# Tuning a minibinder against a folate-binding domain protein

The starting design is a 68-residue minibinder that lays its strands and loops against its target, an aminomethyltransferase folate-binding domain-containing protein from Hyphomicrobiales.

Target sequence: MRDFPLFPRAALTSARATRFGASLILQPLPEGHVLQVFSAKGMADIRSSLFEISDGTTHAVRAASPGQWFVVGDRPLSAQEFLTIESRLEGRAVLVDQSHGRVRIGVSGSGAEALLAKGTAVDVEERSFKAGQTAMTLVGHISVHLTRVAPDGFEILVLRSFAEDLWNDLNRMSVEFN

Starting design: MKRVEVSVDLVQLDEDRYFLEIFATKYNEKGEKIEMNTLEKVVSKEEAEETIKNFLKERYPDYEIIFN

Backbone model:
Amino acid sequence: MRDFPLFPRAALTSARATRFGASLILQPLPEGHVLQVFSAKGMADIRSSLFEISDGTTHAVRAASPGQWFVVGDRPLSAQEFLTIESRLEGRAVLVDQSHGRVRIGVSGSGAEALLAKGTAVDVEERSFKAGQTAMTLVGHISVHLTRVAPDGFEILVLRSFAEDLWNDLNRMSVEFN
Amino acid sequence: MKRVEVSVDLVQLDEDRYFLEIFATKYNEKGEKIEMNTLEKVVSKEEAEETIKNFLKERYPDYEIIFN
Repeated sequence: MRDFPLFPRAALTSARATRFGASLILQPLPEGHVLQVFSAKGMADIRSSLFEISDGTTHAVRAASPGQWFVVGDRPLSAQEFLTIESRLEGRAVLVDQSHGRVRIGVSGSGAEALLAKGTAVDVEERSFKAGQTAMTLVGHISVHLTRVAPDGFEILVLRSFAEDLWNDLNRMSVEFN
Repeated sequence: MKRVEVSVDLVQLDEDRYFLEIFATKYNEKGEKIEMNTLEKVVSKEEAEETIKNFLKERYPDYEIIFN
């Protein structure tokens, strides 16, 4: 008898961190929390407010489009924690909980830039795409949000429904790094 | 069959603003997925339908459109 979960299931349930030679690791990251944030009408820059409600990691607050950010972290938020954050931002921002709608994938190692350069038109060299910088782009033929989170590390946010296809594409693209 | 499957999500942000998200998966004639794209835009409620139509017309003019 198949179990029917009471909660959303994690995407990429079969995926595991995969090393390609010495230079590249693809890693499914914890679902954690992914909060999509829109500035309230008439509000200019709310980044300091977003850092205050974040988990305090260096790149927890990530730009998306003008007036729009993601707040991202590894620890799942309870419904009560989400409501508390929403209350603290009342009048300044509107939140959409994307923790189950977006999947987080890590791409790290000395080969991470080269891998991503194969798949995206964004210039991902560190001089052009520094730690903390983001882009809404394609990897291959799949829409993603891309962040450089460390000198040799990137994080991808991708729609849940696209995640398995992206994971498979990234693995295929990575074979040459073995 | 050459087609695009489209899902649309519309989330109210405030009195006047909605977040429109269009998810489009493009299939070739063999039924294989060849593109997985999104449009994300803040619109008024009145603008949403035209925005969807314009996106599909501009991006997928030669495809059968199937809304899910």

Binder Leu13, Phe19 and Val42 gather around target Phe38, while binder Glu21 and Glu40 pair with target Arg102. Binder Met36 makes backbone hydrogen bonds with target His141 and Ser143, and binder Lys33 pairs with target Asp165. All structures and binding changes here are computed, and none has been checked by experiment. Each trial alters the working design, meaning the best so far.

1. Does Arg17Gln bind at least as well as the starting design? No, it is predicted to fall far short. Binder Arg17, on the second strand, hydrogen-bonds to the backbone of target Ser39, whereas the shorter glutamine only grazes target Val94. Binder Leu13 also leaves target Phe38, and binder Asp16 loses its salt bridge to target Lys41, suggesting that arginine steadies this region.

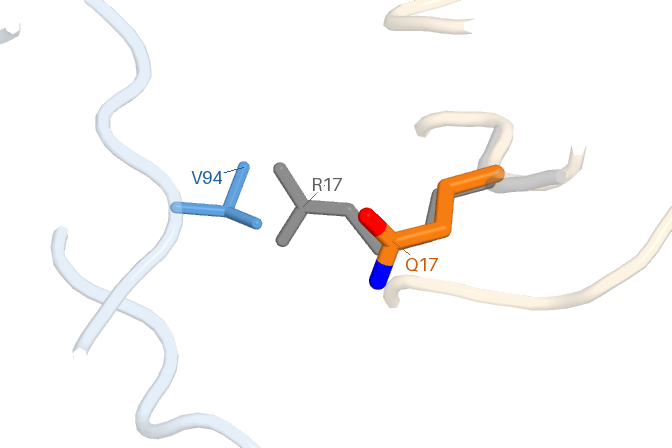
Arg17Gln near target Val94, with the old side chain gray, the new one orange and target residues blue. The close-ups each come from a single predicted structure, whose polar contacts are dashed; only those that persist from model to model count as bonds in the text.

2. True or false: Leu13Lys, Arg17Leu and Phe19Tyr together loosen binding? True, the prediction is weaker. On the first strand, binder Lys13 trades target Phe38 for a salt bridge with target Glu86. Binder Leu17 rests on target Val94 without arginine's hydrogen bond, and binder Tyr19 hydrogen-bonds to target Gln36 and Gln98. The binder shifts, and its new polar contacts apparently fail to repay the losses.

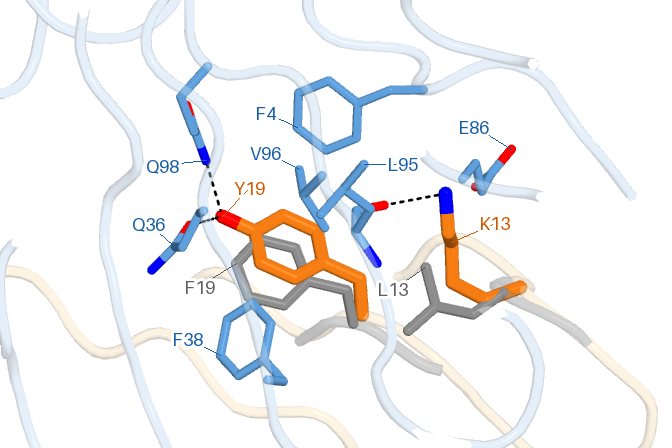
Phe19Tyr and Leu13Lys with target Gln36, Phe38, Glu86 and Gln98.

3. What verdict would you give Leu13Phe? Very unfavourable; predicted binding drops sharply. Binder Leu13 lies against target Phe38, but the variant cannot be placed reliably, so its contacts are unknown. A rigid aromatic ring may be too bulky here.

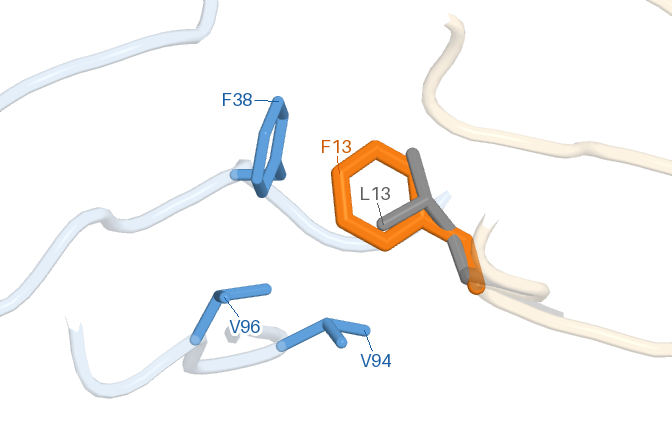
Leu13Phe overlaid on the earlier pose, with target Phe38, Val94 and Val96.

4. Is binding lower or higher after Phe23His, Ala24Pro and Ile34Val? Higher, by prediction, and this becomes the working design. On the second strand, binder His23 keeps phenylalanine's contact with target Leu159. Binder positions 24 and 34 still only brush target Phe162 and His141, respectively. Binder Glu40 gains a hydrogen bond to target Gln68, while some packing elsewhere disappears. These contacts do not clearly explain the gain, and no single substitution can claim it.

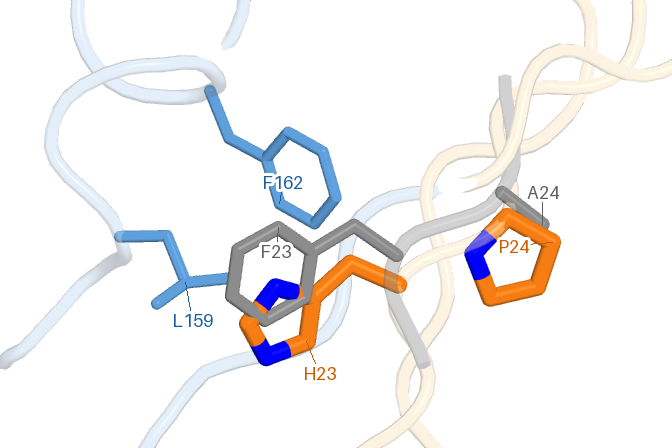
Phe23His and Ala24Pro with target Leu159 and Phe162.

5. Does a variant with Leu13Met, Asp16Glu and Arg17Pro match the new working design? No, it is predicted to be far weaker, with no dependable placement. Beforehand, binder Leu13 meets target Phe38, and binder Asp16 and Arg17 both engage target Lys41. Proline, which lacks a backbone NH, might disturb the second strand here, although its effect is not isolated.

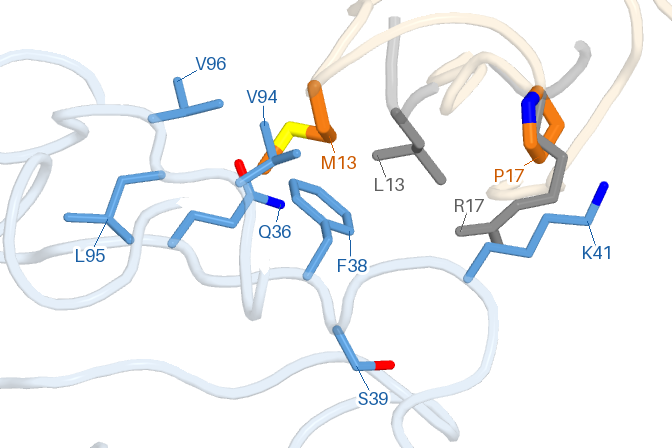
Leu13Met and Arg17Pro overlaid on the earlier pose, with target Phe38, Ser39 and Lys41.

6. True or false: Met36Ser binds less tightly than the working design? True, and the computed loss is large. Binder Met36, on the third strand, nestles against target Ile142, Phe162 and Asp165. Serine preserves the backbone hydrogen bonds but, of that patch, retains only Phe162. Backbone pairing seems insufficient without a long nonpolar side chain to bury.

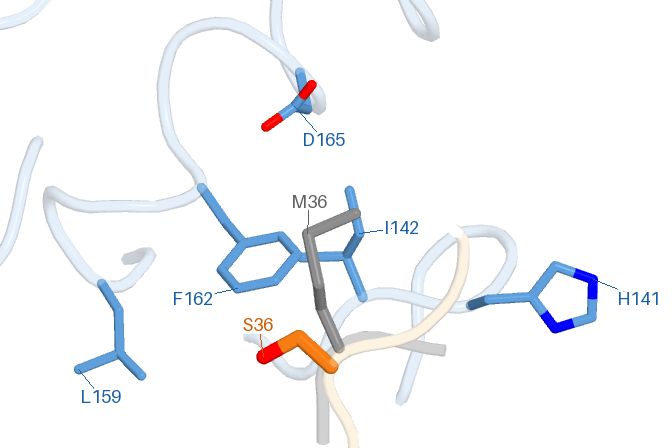
Met36Ser with target His141, Ile142, Phe162 and Asp165.

7. How would you judge Lys33Ile? Unfavourable; modelled binding goes down. Binder Lys33 reaches from a loop to form a salt bridge with Asp165 on a target helix. Uncharged isoleucine merely skims target His141 and Asp165. With no other contacts changing, the missing charge pair is the likely cause.

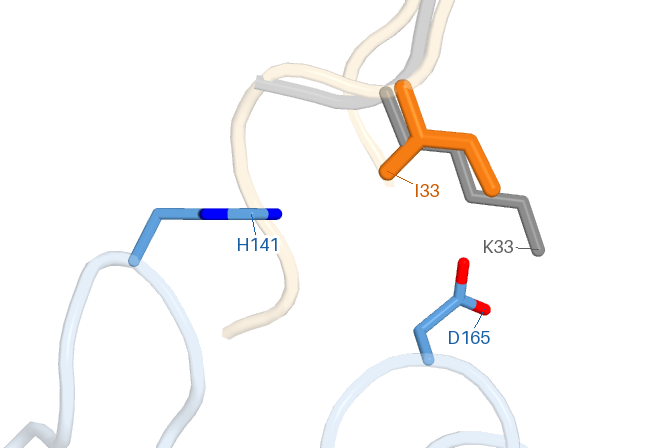
Lys33Ile with target His141 and Asp165.

8. Does Met36Ile lower or raise binding? It lowers predicted binding greatly. Isoleucine still touches target Ile142 and Phe162, but loses methionine's contact with target Asp165 and its backbone bond to target Ser143. Binder Asn37 releases that serine too. Hydrophobicity alone seems inadequate: the site probably suits methionine's flexible, unbranched shape.

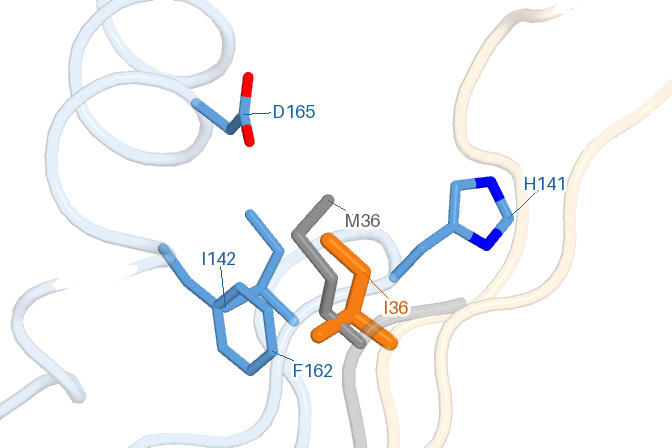
Met36Ile with target His141, Ile142, Phe162 and Asp165.

9. You need to equal the working design: do Asp9Thr, Met36Ser and Thr38Ser together clear that bar? No, the prediction falls well below it. Binder position 9 has no lasting target contact either way. Binder Ser36 loses target Ile142 and Asp165, while binder Ser38 keeps a backbone bond to target Ser143 without threonine's packing. Given trial 6, removing methionine could be explanation enough.

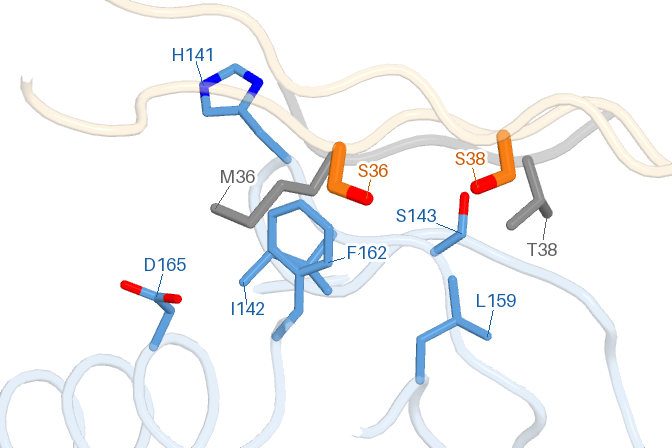
Met36Ser and Thr38Ser with target Ile142, Ser143, Phe162 and Asp165.

10. True or false: combining Glu21Gln, His23Phe and Met36Ser weakens binding? True, by a wide predicted margin. Neutral Gln21 on the binder's second strand gives up the salt bridge to target Arg102, while binder Phe23 stays against target Leu159. Binder Ser36 again sheds packing, so the cost of losing the charge cannot be separated out.

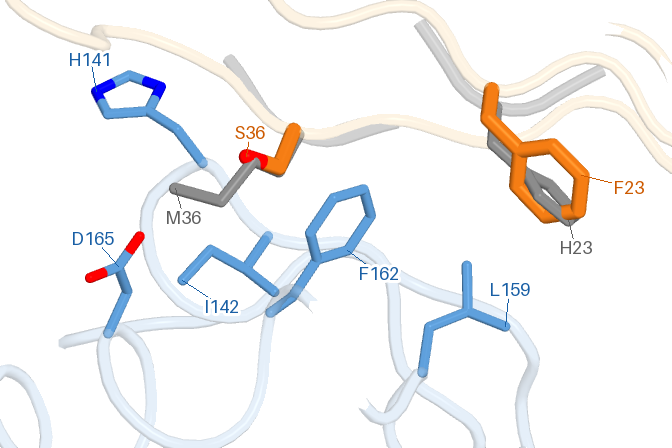
Met36Ser and His23Phe with target Ile142, Leu159 and Phe162.

11. What is your verdict on Val11Lys, Val34Ile and Asn37Thr? Neutral; computed binding is about level, and the working design stays. Binder Lys11 contacts target Val96 as valine does, presumably through its hydrocarbon stem, and binder position 34 remains peripheral. Binder Thr37 loses asparagine's hydrogen bond to target Ser143, which suggests that this loop contact is dispensable.

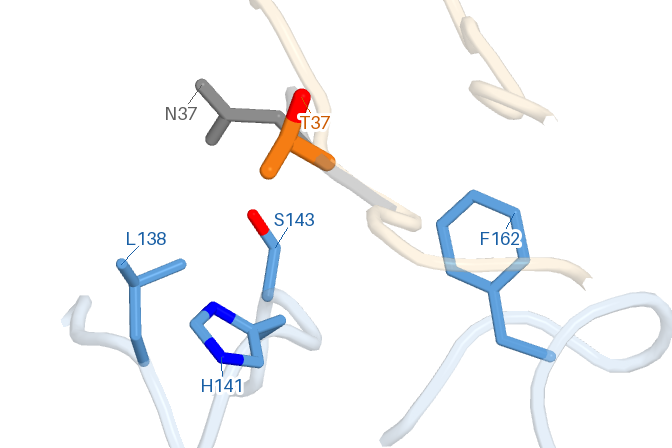
Asn37Thr with target Leu138, His141, Ser143 and Phe162.

12. Is binding lower or higher after Glu21Asp, Val34Met and Asn37Asp? Neither; the prediction is essentially unchanged, and the substitutions are not kept. Binder Asp21 still pairs with target Arg102, binder Asp37 still hydrogen-bonds to target Ser143, and binder Met34 hardly meets target His141. Preserving charge and hydrogen bonding appears to be enough here.

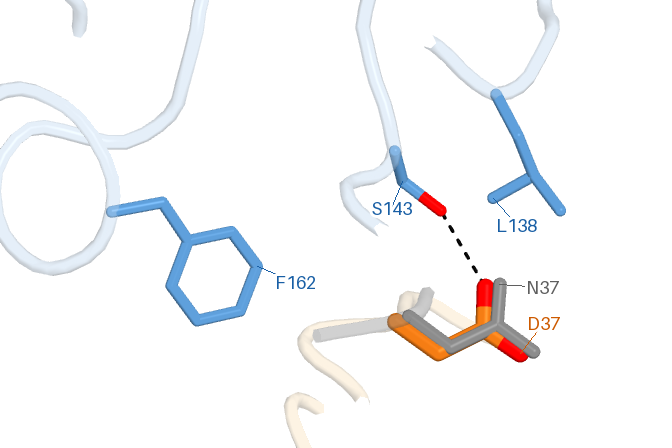
Asn37Asp with target Leu138, Ser143 and Phe162.

13. Does Phe19Trp at least match the working design? Yes, it is predicted to surpass it, and is carried forward. Binder Trp19, on the second strand, lies against target Phe38 and Gln68 as phenylalanine does, and its larger ring plausibly covers them more fully. Other changes may contribute: binder Glu21 gains a hydrogen bond to target Gln36, although binder Glu40 loses its bond to target Gln68.

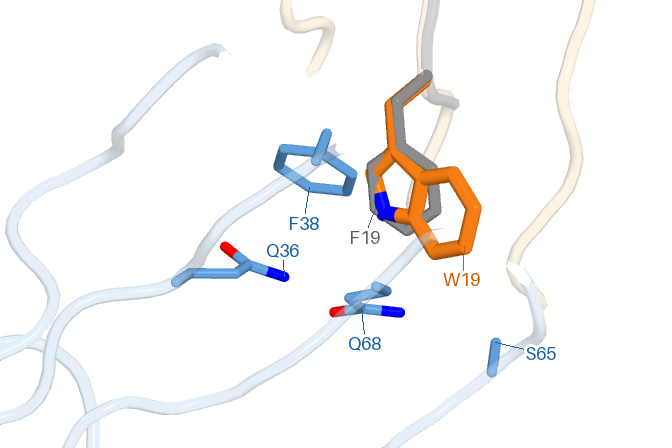
Phe19Trp with target Gln36, Phe38, Ser65 and Gln68.

14. True or false: Lys33Glu binds less tightly than this working design? True, it is modelled as far weaker. Glutamate finds a hydrogen bond to target His141, but replaces the salt bridge to target Asp165 with neighbouring negative charges. Alongside trial 7, this suggests that removing the attraction hurts and introducing repulsion hurts more.

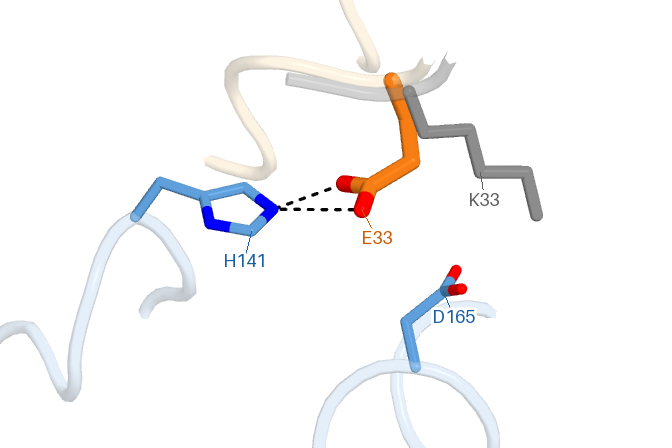
Lys33Glu with target His141 and Asp165.

15. How would you rate Val11Leu, Trp19Leu and Thr25Asp? Unfavourable; expected binding falls steeply. Binder Leu11 stays on target Val96, binder Leu19 keeps target Phe38 but loses Gln68, and binder Asp25 drops a faint contact with target Phe162. The binder moves, separating its Glu21 from target Arg102 and its His23 from target Leu159. Losing the broad ring may drive this, though the substitutions are tested together.

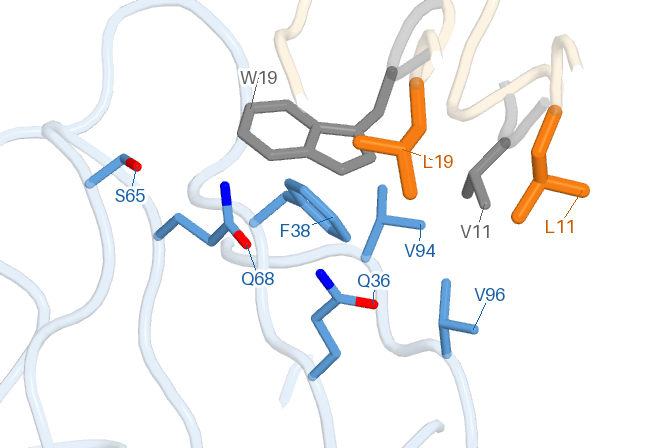
Trp19Leu and Val11Leu with target Phe38, Gln68 and Val96.

16. Does binding fall or rise with Leu13Ala, Asp14Ser and Arg17Thr? It falls a long way in the prediction, and no trustworthy arrangement emerges. In the working design, binder Leu13 covers target Phe38, while binder Arg17 leans on target Lys41, which binder Asp14 only brushes. Smaller side chains may leave this region without enough support.

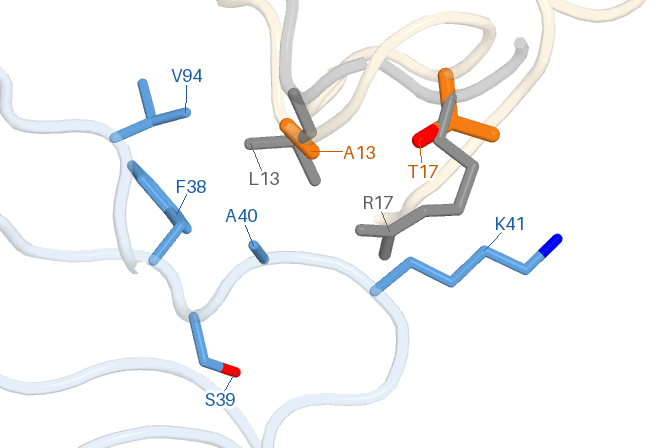
Leu13Ala and Arg17Thr overlaid on the earlier pose, with target Phe38 and Lys41.

17. Can a variant with Arg17Lys, Lys33Arg and Met36Ile equal the working design? No, its predicted binding is much poorer. Binder Arg33 preserves the salt bridge to target Asp165, but the binder shifts, leaving its Lys17 and Ile36 without stable contacts. Target Lys41 thus loses its packing partner, and methionine's backbone pairing disappears. Trial 8 makes Met36Ile a likely contributor.

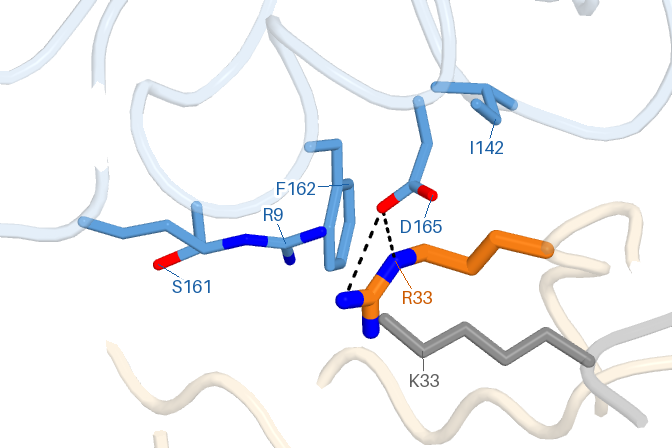
Lys33Arg with target Ile142, Ser161, Phe162 and Asp165.

18. True or false: Leu13Ile weakens binding? False; computed binding is roughly equal, and leucine stays. Isoleucine maintains the contact with target Phe38, which binder Val11 now also touches. Set beside the other replacements at binder position 13, this suggests a preference for a medium-sized aliphatic side chain.

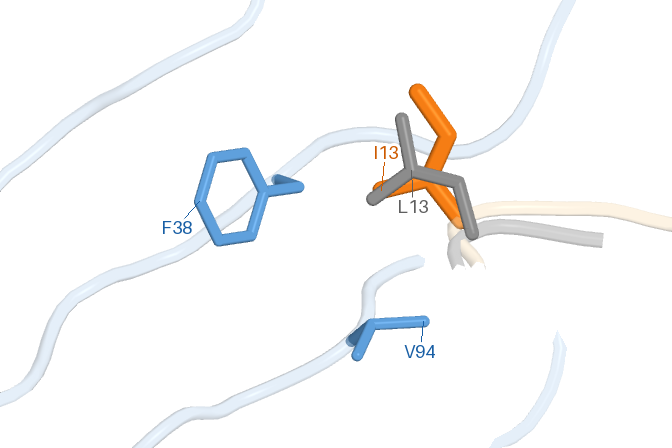
Leu13Ile with target Phe38 and Val94.

The best design overall comes from trial 13. It carries Phe19Trp, Phe23His, Ala24Pro and Ile34Val, has a confidently modelled interface, and is predicted to bind far better than the start.

Final design: MKRVEVSVDLVQLDEDRYWLEIHPTKYNEKGEKVEMNTLEKVVSKEEAEETIKNFLKERYPDYEIIFN

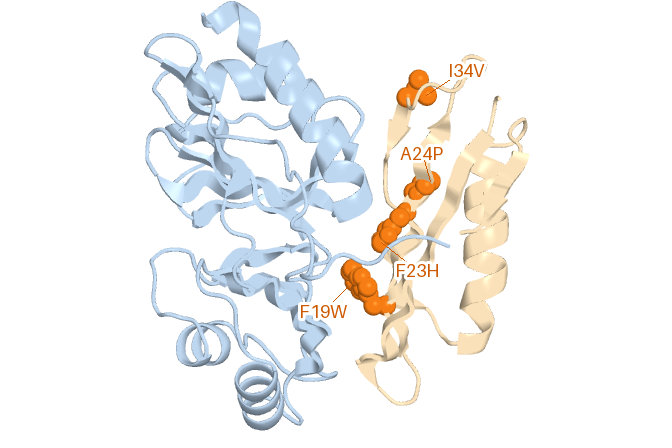
The final complex, with the target pale blue, the binder pale orange and side chains that differ from the start as orange spheres.

Around target Phe38, the predictions favour tryptophan at binder position 19 and leucine or isoleucine at 13, with binder Arg17 retained beside target Lys41. At target Ile142 and Phe162, they favour binder Met36, which combines flexible nonpolar packing with backbone bonds to target His141 and Ser143. They also favour a positive charge at binder position 33, facing target Asp165, and, less certainly, an acid at 21, facing target Arg102. Binder His23, Pro24 and Val34 are supported only as a group, while binder positions 11, 34 and 37 appear tolerant.

In the binder, the predictions argue against phenylalanine at 13, replacing Arg17, serine or isoleucine at 36, and removing or reversing the charge at 33. New polar contacts seem a poor exchange for these anchors.